Side-chain swaps in a minibinder against an HK97 gp10 family phage protein

The target, an HK97 gp10 family phage protein from Nitrospirota or possibly one domain of it, had the sequence: MTAITEFLRRQKETDSPHRRAQRQKEWLDAVEGLLGHIRSWLVEAQREKLIKIHPDKIKITEENLGTYTAPSLVLTAAGKTVKVKPIGSTIIGADGRVDMESANGTFMFLYIADQHKWVHGIGKQPAEFPDLTENLFTDLLKRSLA

The starting binder, 80 residues long, had the sequence: GVYPLKSLFLSYPEMRKLLSKMIEKGLARREGRYVVMTVEGIEVKIDTENEFRVYAESEEAVNLLEDELLRLYDELVKNQ

Backbone model:
């Protein structure tokens, strides 16, 4: 494999319309997976009517993907609102970002495509970012509703 | 060398907004496709047309740049 052939191959892979559509689909599937986990973690609280989970949609514009619709959630509890909003897949340093926004601030969730997982982005070192688990999400939700 | 930015976690629109605000405030200048700034006396160039890769003398200069960009984002974009 020559150096120029390797360079041209990589350019074709990143610029292909098929590759862009596949990356978008993978990104949206990752978002649906995250929102599905959040719903599952809140199922008991929702059954007890302690929280309402409102599915919503948000428009995202990204330079390499254009404008598209992504799923989001709006959580309401005790008169307070927490929004779980996808930001985009083209993120400097990660393969996607979702923000959990409330009056108390914003928590950042980052998608790590190689490991097919979401982490809570805190600080600069991705190796230090904890996996987004039910326990961690519960802590962040408590802080959002505090 | 030429280094990727790895620790910003900004979307491209957020990054472009930050760079625009920095230029407005005289903290950076545009040179064609590059945005040029100085961090702790070290000049760096950010390639706005190639994934915001940075021309810098070392990876440590890039770490300093990332710290400065995050600080400026909070100051110039989030605190508007």
């Amino acid at each position: 494999m020559t150096a120029i052939t390797e360079f041209l191959r990589r350019q074709k892979e990143t610029d292909s319309p098929h590759r862009r559509a596949q990356r978008q689909k993978e990104w949206l599937d990752a978002v649906e997976g995250l929102l599905g986990h959040i719903r599952s973690w809140l199922v008991e609280a929702q059954r007890e009517k302690l929280i309402k989970i409102h599915p919503d949609k948000i428009k995202i514009t990204e330079e390499n993907l254009g404008t598209y619709t992504a799923p989001s959630l709006v959580l309401t509890a005790a008169g307070k609102t927490v929004k779980v909003k996808p930001i985009g897949s083209t993120i400097i340093g990660a393969d996607g970002r979702v923000d959990m926004e409330s009056a108390n601030g914003t928590f950042m969730f980052l998608y790590i495509a190689d490991q097919h997982k979401w982490v809570h982005g805190i600080g600069k070192q991705p190796a230090e970012f904890p996996d987004l688990t039910e326990n961690l999400f519960t802590d962040l939700l408590k802080r959002s509703l505090a | 060398g030429v280094y990727p930015l790895k620790s910003l976690f900004l979307s491209y629109p957020e990054m472009r907004k930050l760079l625009s605000k920095m230029i407005e405030k005289g903290l950076a200048r545009r040179e064609g496709r590059y945005v040029v700034m100085t961090v702790e006396g070290i000049e760096v160039k950010i390639d706005t047309e190639n994934e915001f890769r940075v021309y810098a003398e070392s990876e440590e200069a890039v770490n300093l740049l990332e710290d400065e960009l995050l600080r400026l984002y909070d100051e110039l974009v989030k605190n508007q």

The site centered on a target loop running from Thr90 to Ala94, which presented Ile92. Beside it lay a hydrophobic patch formed by Met108, Leu110, Pro126 and Phe129, with charged Glu63, Arg97 and Lys124 around the edges. The binder approached with a loop near its N-terminus, whose Phe9 and Leu10 made backbone hydrogen bonds to target Ile92, and with the helix that followed. All structures and binding effects described here were computed, and none has been tested by experiment. Each design was built on the incumbent, the best design up to that point, and compared with it. Swaps always refer to binder residues.

The first design carried Leu10Ile, at a loop residue that held target Ile92 through its backbone. For this variant, predicted affinity declined sharply. The hydrogen bond survived, and binder Tyr12 gained a backbone bond to target Thr90, but Tyr12 left target Glu63 and binder Glu14 lost its salt bridge to target Arg97. Isoleucine branches close to the backbone and may have shifted the loop and the adjoining helix.

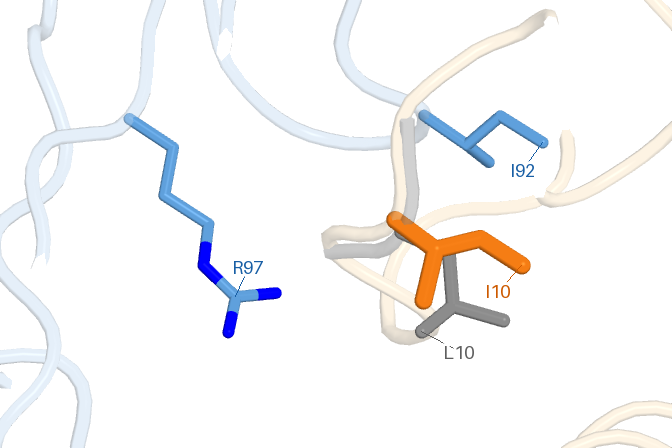
Leu10Ile near target Ile92 and Arg97, with the old side chain in gray, the new one in orange and target residues in blue. Here and below, any dashes link polar atoms that lie close in one sampled model; the description keeps to bonds found in a majority of the models.

Tyr12Phe removed the hydroxyl from a first-helix residue that rested against target Glu63, Thr90 and Ile92. The swap appeared to impair modeled binding. Phenylalanine kept Thr90 and Ile92 and added a backbone hydrogen bond to Thr90, but no longer met Glu63. The hydroxyl probably suited that polar edge better than a bare ring did.

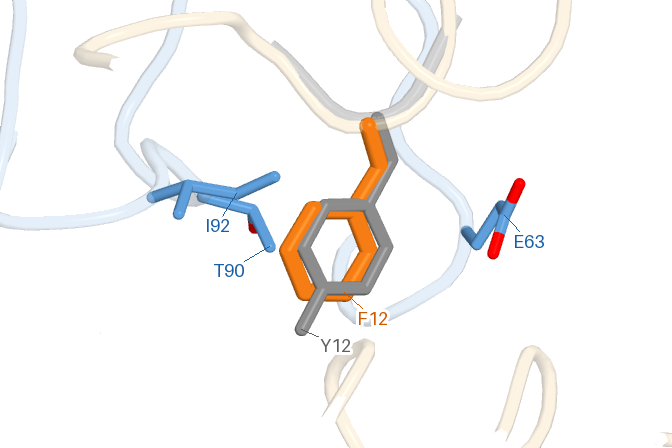
Tyr12Phe with target Glu63, Thr90 and Ile92.

Ser7Arg/Phe9Val/Arg16Met altered a serine hydrogen-bonded to the backbone of target Lys124, the phenylalanine covering the hydrophobic patch, and an arginine paired with target Glu63. With these swaps, the binder was expected to bind far less avidly, and it could not be placed reliably on the target. A shorter side chain at 9 and a lost charge at 16 were plausible causes, but their effects could not be separated.

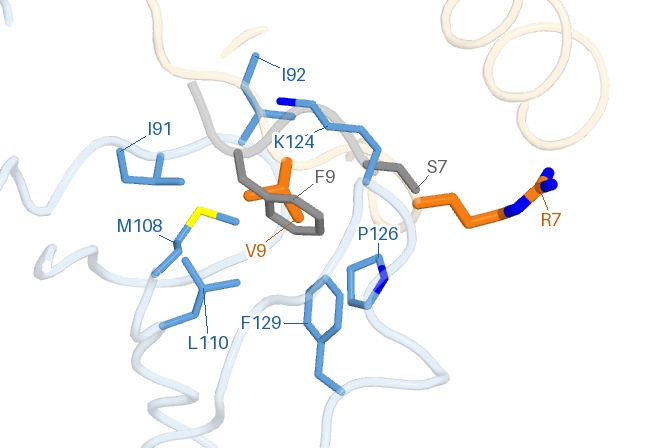
Phe9Val and Ser7Arg with target Ile92, Met108, Leu110, Lys124, Pro126 and Phe129.

Leu8Asp put an acid in place of a loop leucine that lay against target Ile92. The prediction was that it weakened binding greatly. Aspartate only grazed Ile92, suggesting that a short, charged side chain was a poor partner for this hydrophobic residue.

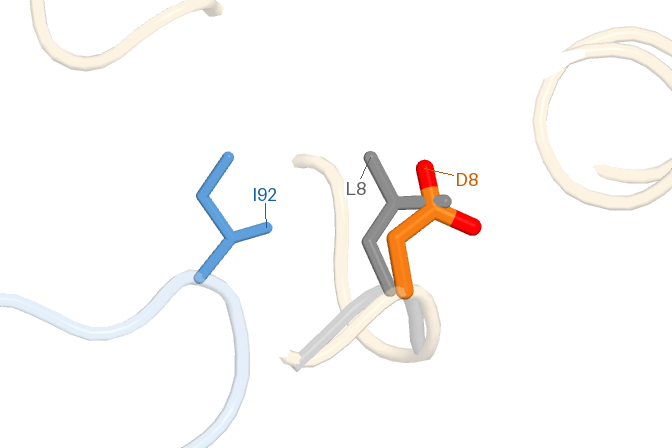
Leu8Asp beside target Ile92.

Tyr12Thr replaced the ring spanning target Glu63, Thr90 and Ile92 with a small polar side chain. The model suggested lower affinity than before. Threonine kept only Glu63, the very contact that phenylalanine had lost. Tyrosine apparently served both sides, with its ring against the target loop and its hydroxyl suited to the acid.

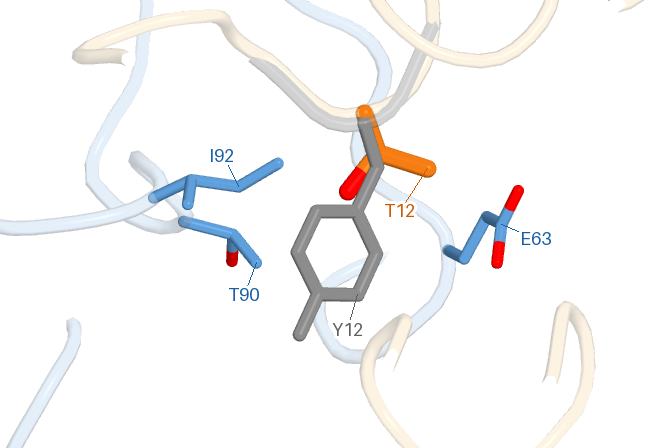
Tyr12Thr with target Glu63, Thr90 and Ile92.

Ser7Arg/Pro13Lys/Glu75Ile changed the serine bound to target Lys124, a first-helix proline that brushed target Thr61, and a second-helix glutamate with no lasting target contact. When these swaps were modeled, the complex was stabilized, and this design became the incumbent. Arg7 gave up the serine's contacts and lay against target Pro126, while Lys13 and Ile75 made no persistent contact. The new packing may have helped, as may changes within the binder's helices, but no swap was tested alone.

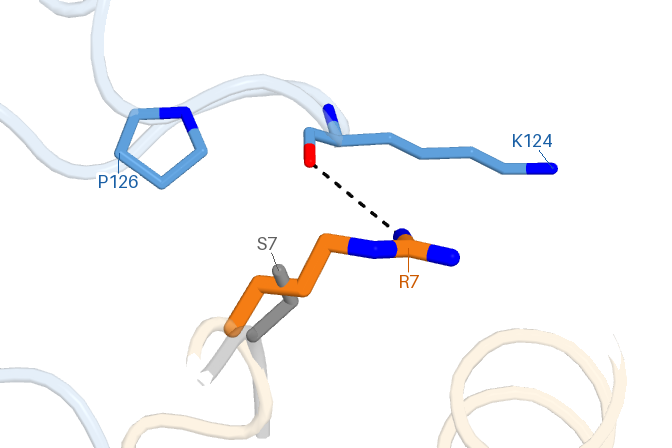
Ser7Arg with target Lys124 and Pro126.

Phe9Gly removed the side chain that now touched target Gly93, Ala94, Met108, Leu110, Pro126 and Phe129. Computed affinity fell steeply. The backbone hydrogen bonds to target Ile92 and Arg97 remained, but all packing at position 9 vanished, and binder Tyr12 lost target Glu63. Binder Arg7 picked up target Lys124 and Gln125, which apparently could not make up for an uncovered patch and a looser loop.

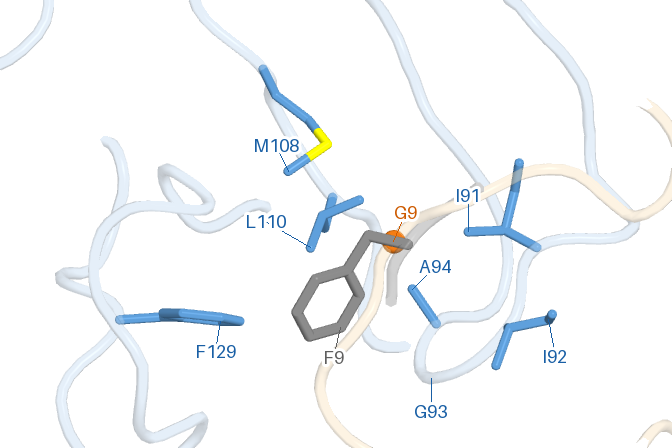
Phe9Gly with target Ile92, Gly93, Ala94, Met108, Leu110 and Phe129.

Arg7Tyr placed an aromatic ring where arginine met target Pro126. It appeared to impair binding in the model. Tyrosine also lay on Pro126, and binder Leu70 regained a contact with target Lys124, but binder Phe9 lost its own contact with Pro126. The rigid ring may have crowded its neighbor.

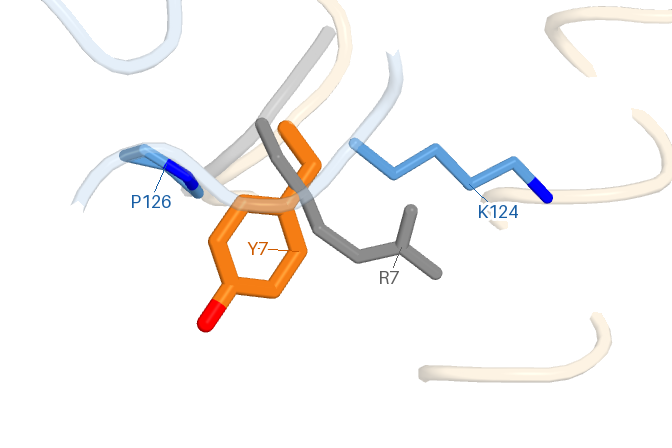
Arg7Tyr with target Lys124 and Pro126.

Arg7His/Leu8Phe/Arg16Asn changed residues that touched target Pro126, Ile92 and Glu63, respectively. The resulting binder was predicted to bind much less avidly. His7 and Phe8 kept their partners, but Asn16 scarcely reached Glu63 and the salt bridge was gone. Binder Tyr12 also left Glu63, and binder Phe9 lost its backbone bond to Ile92. Both the loop and the helix seemed to have loosened, though no single swap could be blamed.

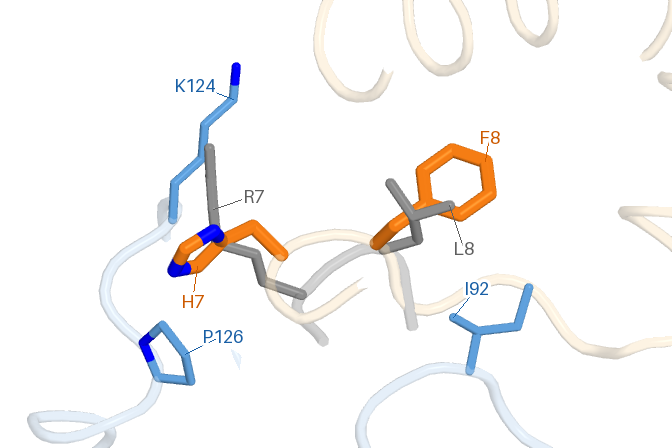
Arg7His and Leu8Phe with target Ile92, Lys124 and Pro126.

Phe9Met exchanged the ring on the hydrophobic patch for a flexible, unbranched side chain. The calculation indicated that it strengthened binding, and it was carried forward in the new incumbent. Methionine kept both backbone hydrogen bonds and the packing on target Gly93, Met108, Leu110, Pro126 and Phe129, dropping only Ala94. These contacts alone did not explain the gain, but methionine may have followed the shape of the patch more closely. In this incumbent, binder Leu5 also touched target Ile92, and Arg7 bonded to the backbone of target Lys124.

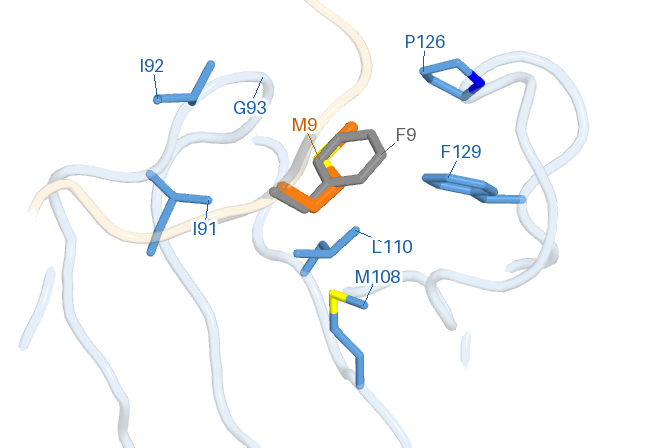
Phe9Met with target Ile92, Gly93, Met108, Leu110, Pro126 and Phe129.

Leu5Tyr/Tyr12Phe/Phe52Tyr altered three residues that bordered target Ile92, from the binder's loop, first helix and fifth strand. The model put affinity far lower than before. All three still touched Ile92, but Phe12 again lost target Glu63 while bonding to the backbone of Thr90. Binder Met9 slipped off target Pro126, and Arg7 gained packing on Lys124. Tyr12Phe had been unfavorable alone, and the new tyrosines may have added to the cost.

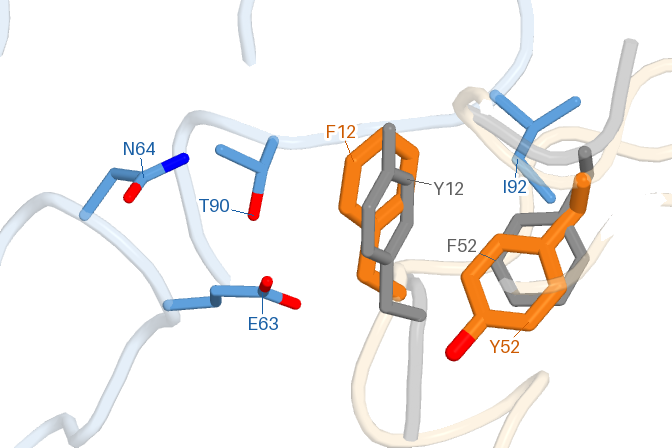
Tyr12Phe and Phe52Tyr with target Glu63, Asn64, Thr90 and Ile92.

Ser11Tyr enlarged a loop residue that lightly touched target Ile87, Thr90, Ile91 and Arg97. When it was modeled, the complex was severely destabilized, and no dependable binding arrangement emerged. The serine's faint contacts probably reflected a confined space with no room for a ring.

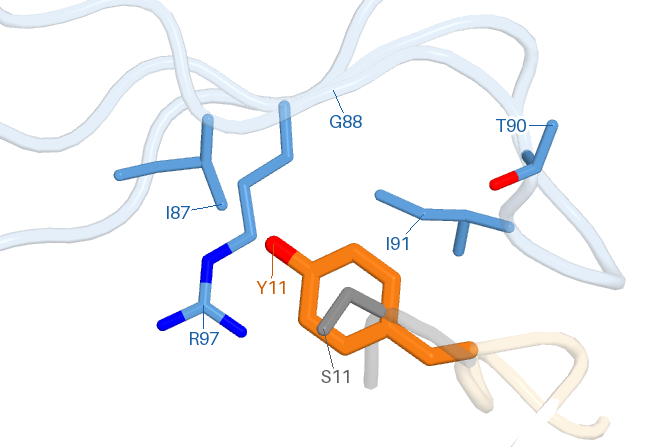
Ser11Tyr with target Ile87, Thr90, Ile91 and Arg97.

Leu5Lys/Tyr12His/Phe52Val made the same trio around target Ile92 charged, more polar and smaller, respectively. Predicted affinity declined heavily for this variant. Its position on the target was too uncertain to assign contacts, although the swaps together would be expected to thin the hydrophobic cover over Ile92.

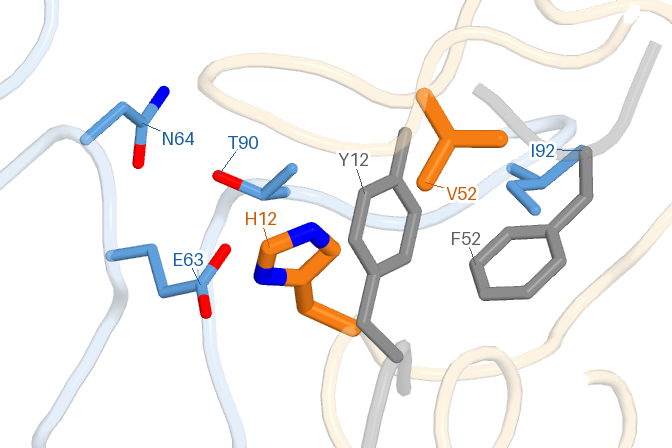
Tyr12His and Phe52Val with target Glu63, Asn64, Thr90 and Ile92.

Leu5Ser/Arg7Tyr/Leu8Tyr replaced both leucines resting on target Ile92 and the arginine that met target Lys124 and Pro126. The combination appeared to impair computed binding severely, leaving no well-defined complex. Arg7Tyr had already fared poorly alone, and disturbing the leucines may have compounded the loss.

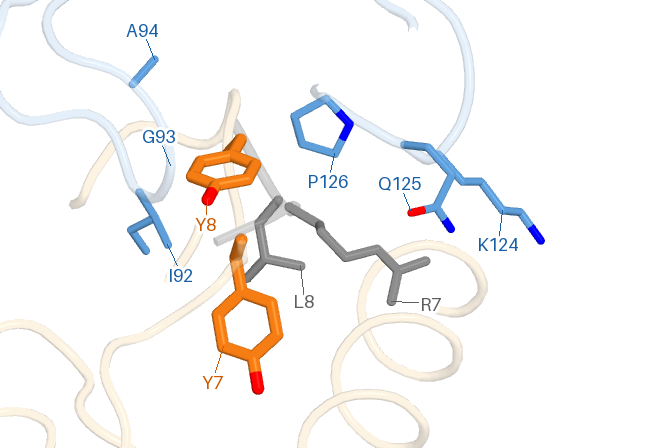
Arg7Tyr and Leu8Tyr, laid onto the earlier design's pose, with target Ile92, Gly93, Lys124 and Pro126.

Met9Gln put a polar amide of similar length in place of the methionine on the hydrophobic patch. With it, the binder was expected to bind far less avidly. Glutamine kept target Leu110 and Phe129 but left Gly93, Met108 and Pro126, touching Ile122 and hydrogen-bonding to the backbone of Gly123 and Lys124. Binder Arg7 also moved to Gly123, abandoning Lys124 and Pro126. The added hydrogen bonds apparently did not repay the loss of nonpolar packing.

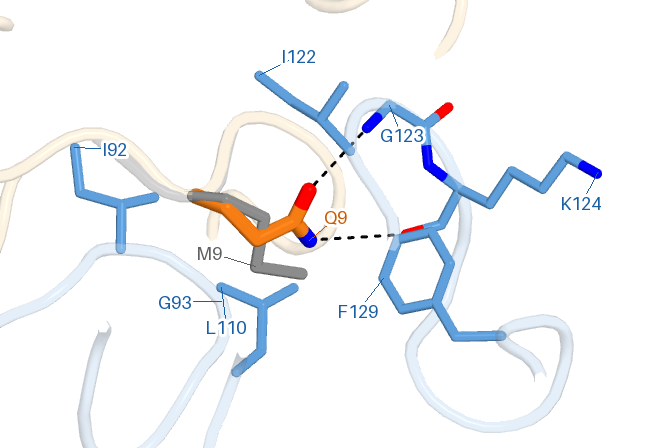
Met9Gln with target Leu110, Ile122, Gly123, Lys124 and Phe129.

Arg7Leu substituted a purely hydrophobic residue for the arginine that lay on target Pro126 and bonded to the Lys124 backbone. The prediction was weaker binding. Leucine kept Pro126 but lost the hydrogen bond, and binder Leu5 left target Ile92, although binder Asp67 formed a salt bridge with Lys124. As with tyrosine, touching Pro126 seemed insufficient, and arginine's long, flexible chain and polar tip may have suited this edge better.

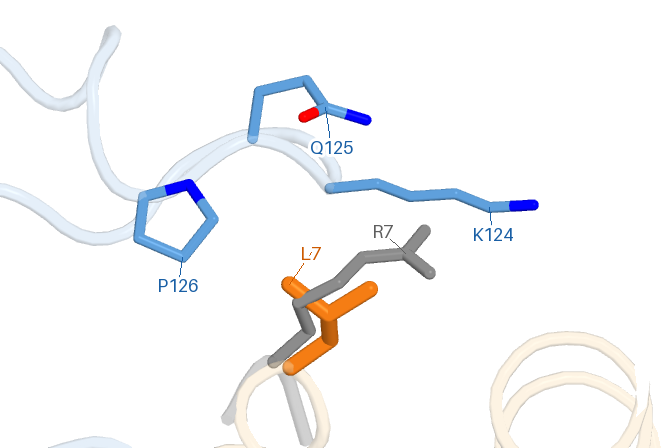
Arg7Leu with target Lys124, Gln125 and Pro126.

Leu8Met/Tyr12Asn/Arg16Pro changed a leucine on target Ile92 and both helix residues that engaged target Glu63. The model suggested much lower affinity and gave no trustworthy placement. Losing the ring and the charge could have contributed, as could a helix-breaking proline, but none was isolated.

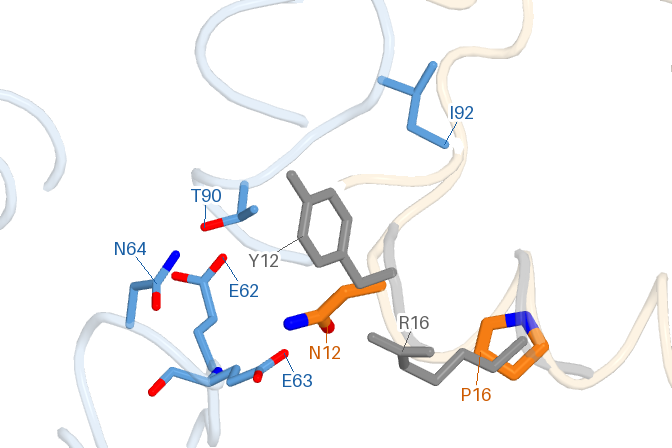
Tyr12Asn and Arg16Pro with target Glu62, Glu63, Asn64, Thr90 and Ile92.

Met9Leu put a shorter, branched hydrophobic side chain on the patch covered by methionine. In the model, the complex was destabilized. Leucine retained the backbone bonds and most of the packing but missed target Pro126, and binder Arg7 lost its bond to target Lys124. Reach and shape therefore seemed to matter here along with hydrophobicity.

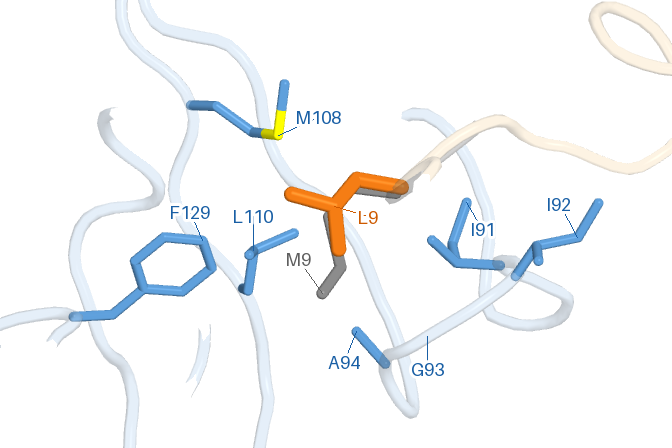
Met9Leu with target Ile92, Gly93, Met108, Leu110 and Phe129.

Lys6His/Met9Trp/Tyr12Leu changed a loop lysine that skimmed target Gly93 and Pro126, the methionine on the patch, and the tyrosine spanning target Glu63, Thr90 and Ile92. Computed affinity dropped markedly. His6 remained peripheral, Leu12 kept the tyrosine's partners, and Trp9 kept the methionine's while adding target Lys124. However, binder Leu5 and Phe52 both came away from Ile92. The bulky tryptophan may have propped the interface apart, although the other swaps could share responsibility.

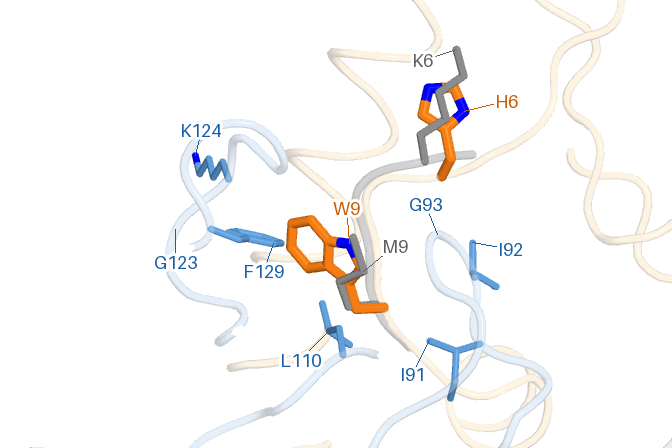
Met9Trp and Lys6His with target Ile92, Gly93, Leu110, Lys124 and Phe129.

The best design overall was Ser7Arg/Phe9Met/Pro13Lys/Glu75Ile, which had a confidently modeled interface and was predicted to bind better than the starting binder. Its sequence was: GVYPLKRLMLSYKEMRKLLSKMIEKGLARREGRYVVMTVEGIEVKIDTENEFRVYAESEEAVNLLEDELLRLYDILVKNQ

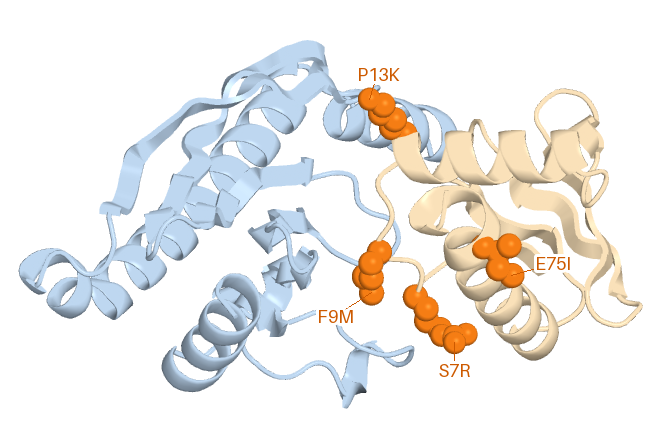
The whole final complex, with the target in pale blue, the binder in pale orange and the side chains that differ from the start as orange spheres.

Taken together, the predictions favored a binder loop held to target Ile92 by backbone hydrogen bonds from positions 9 and 10, with binder Leu5, Leu8, Tyr12, Met15 and Phe52 enclosing the Ile92 side chain. Position 9 called for a nonpolar residue able to span target Met108, Leu110, Pro126 and Phe129. Methionine did best, ahead of phenylalanine and leucine, while glycine and glutamine fared very poorly. Arginine was preferred at 7, beside target Lys124 and Pro126, and tyrosine at 12, between the target loop and Glu63. The best design also retained salt bridges from binder Glu14 to target Arg97 and from binder Arg16 to target Glu63, though neither was tested alone. The predictions argued against an acid at 8, branching near the backbone at 10, bulk at 11, and trading hydrophobic packing at 9 for extra hydrogen bonds.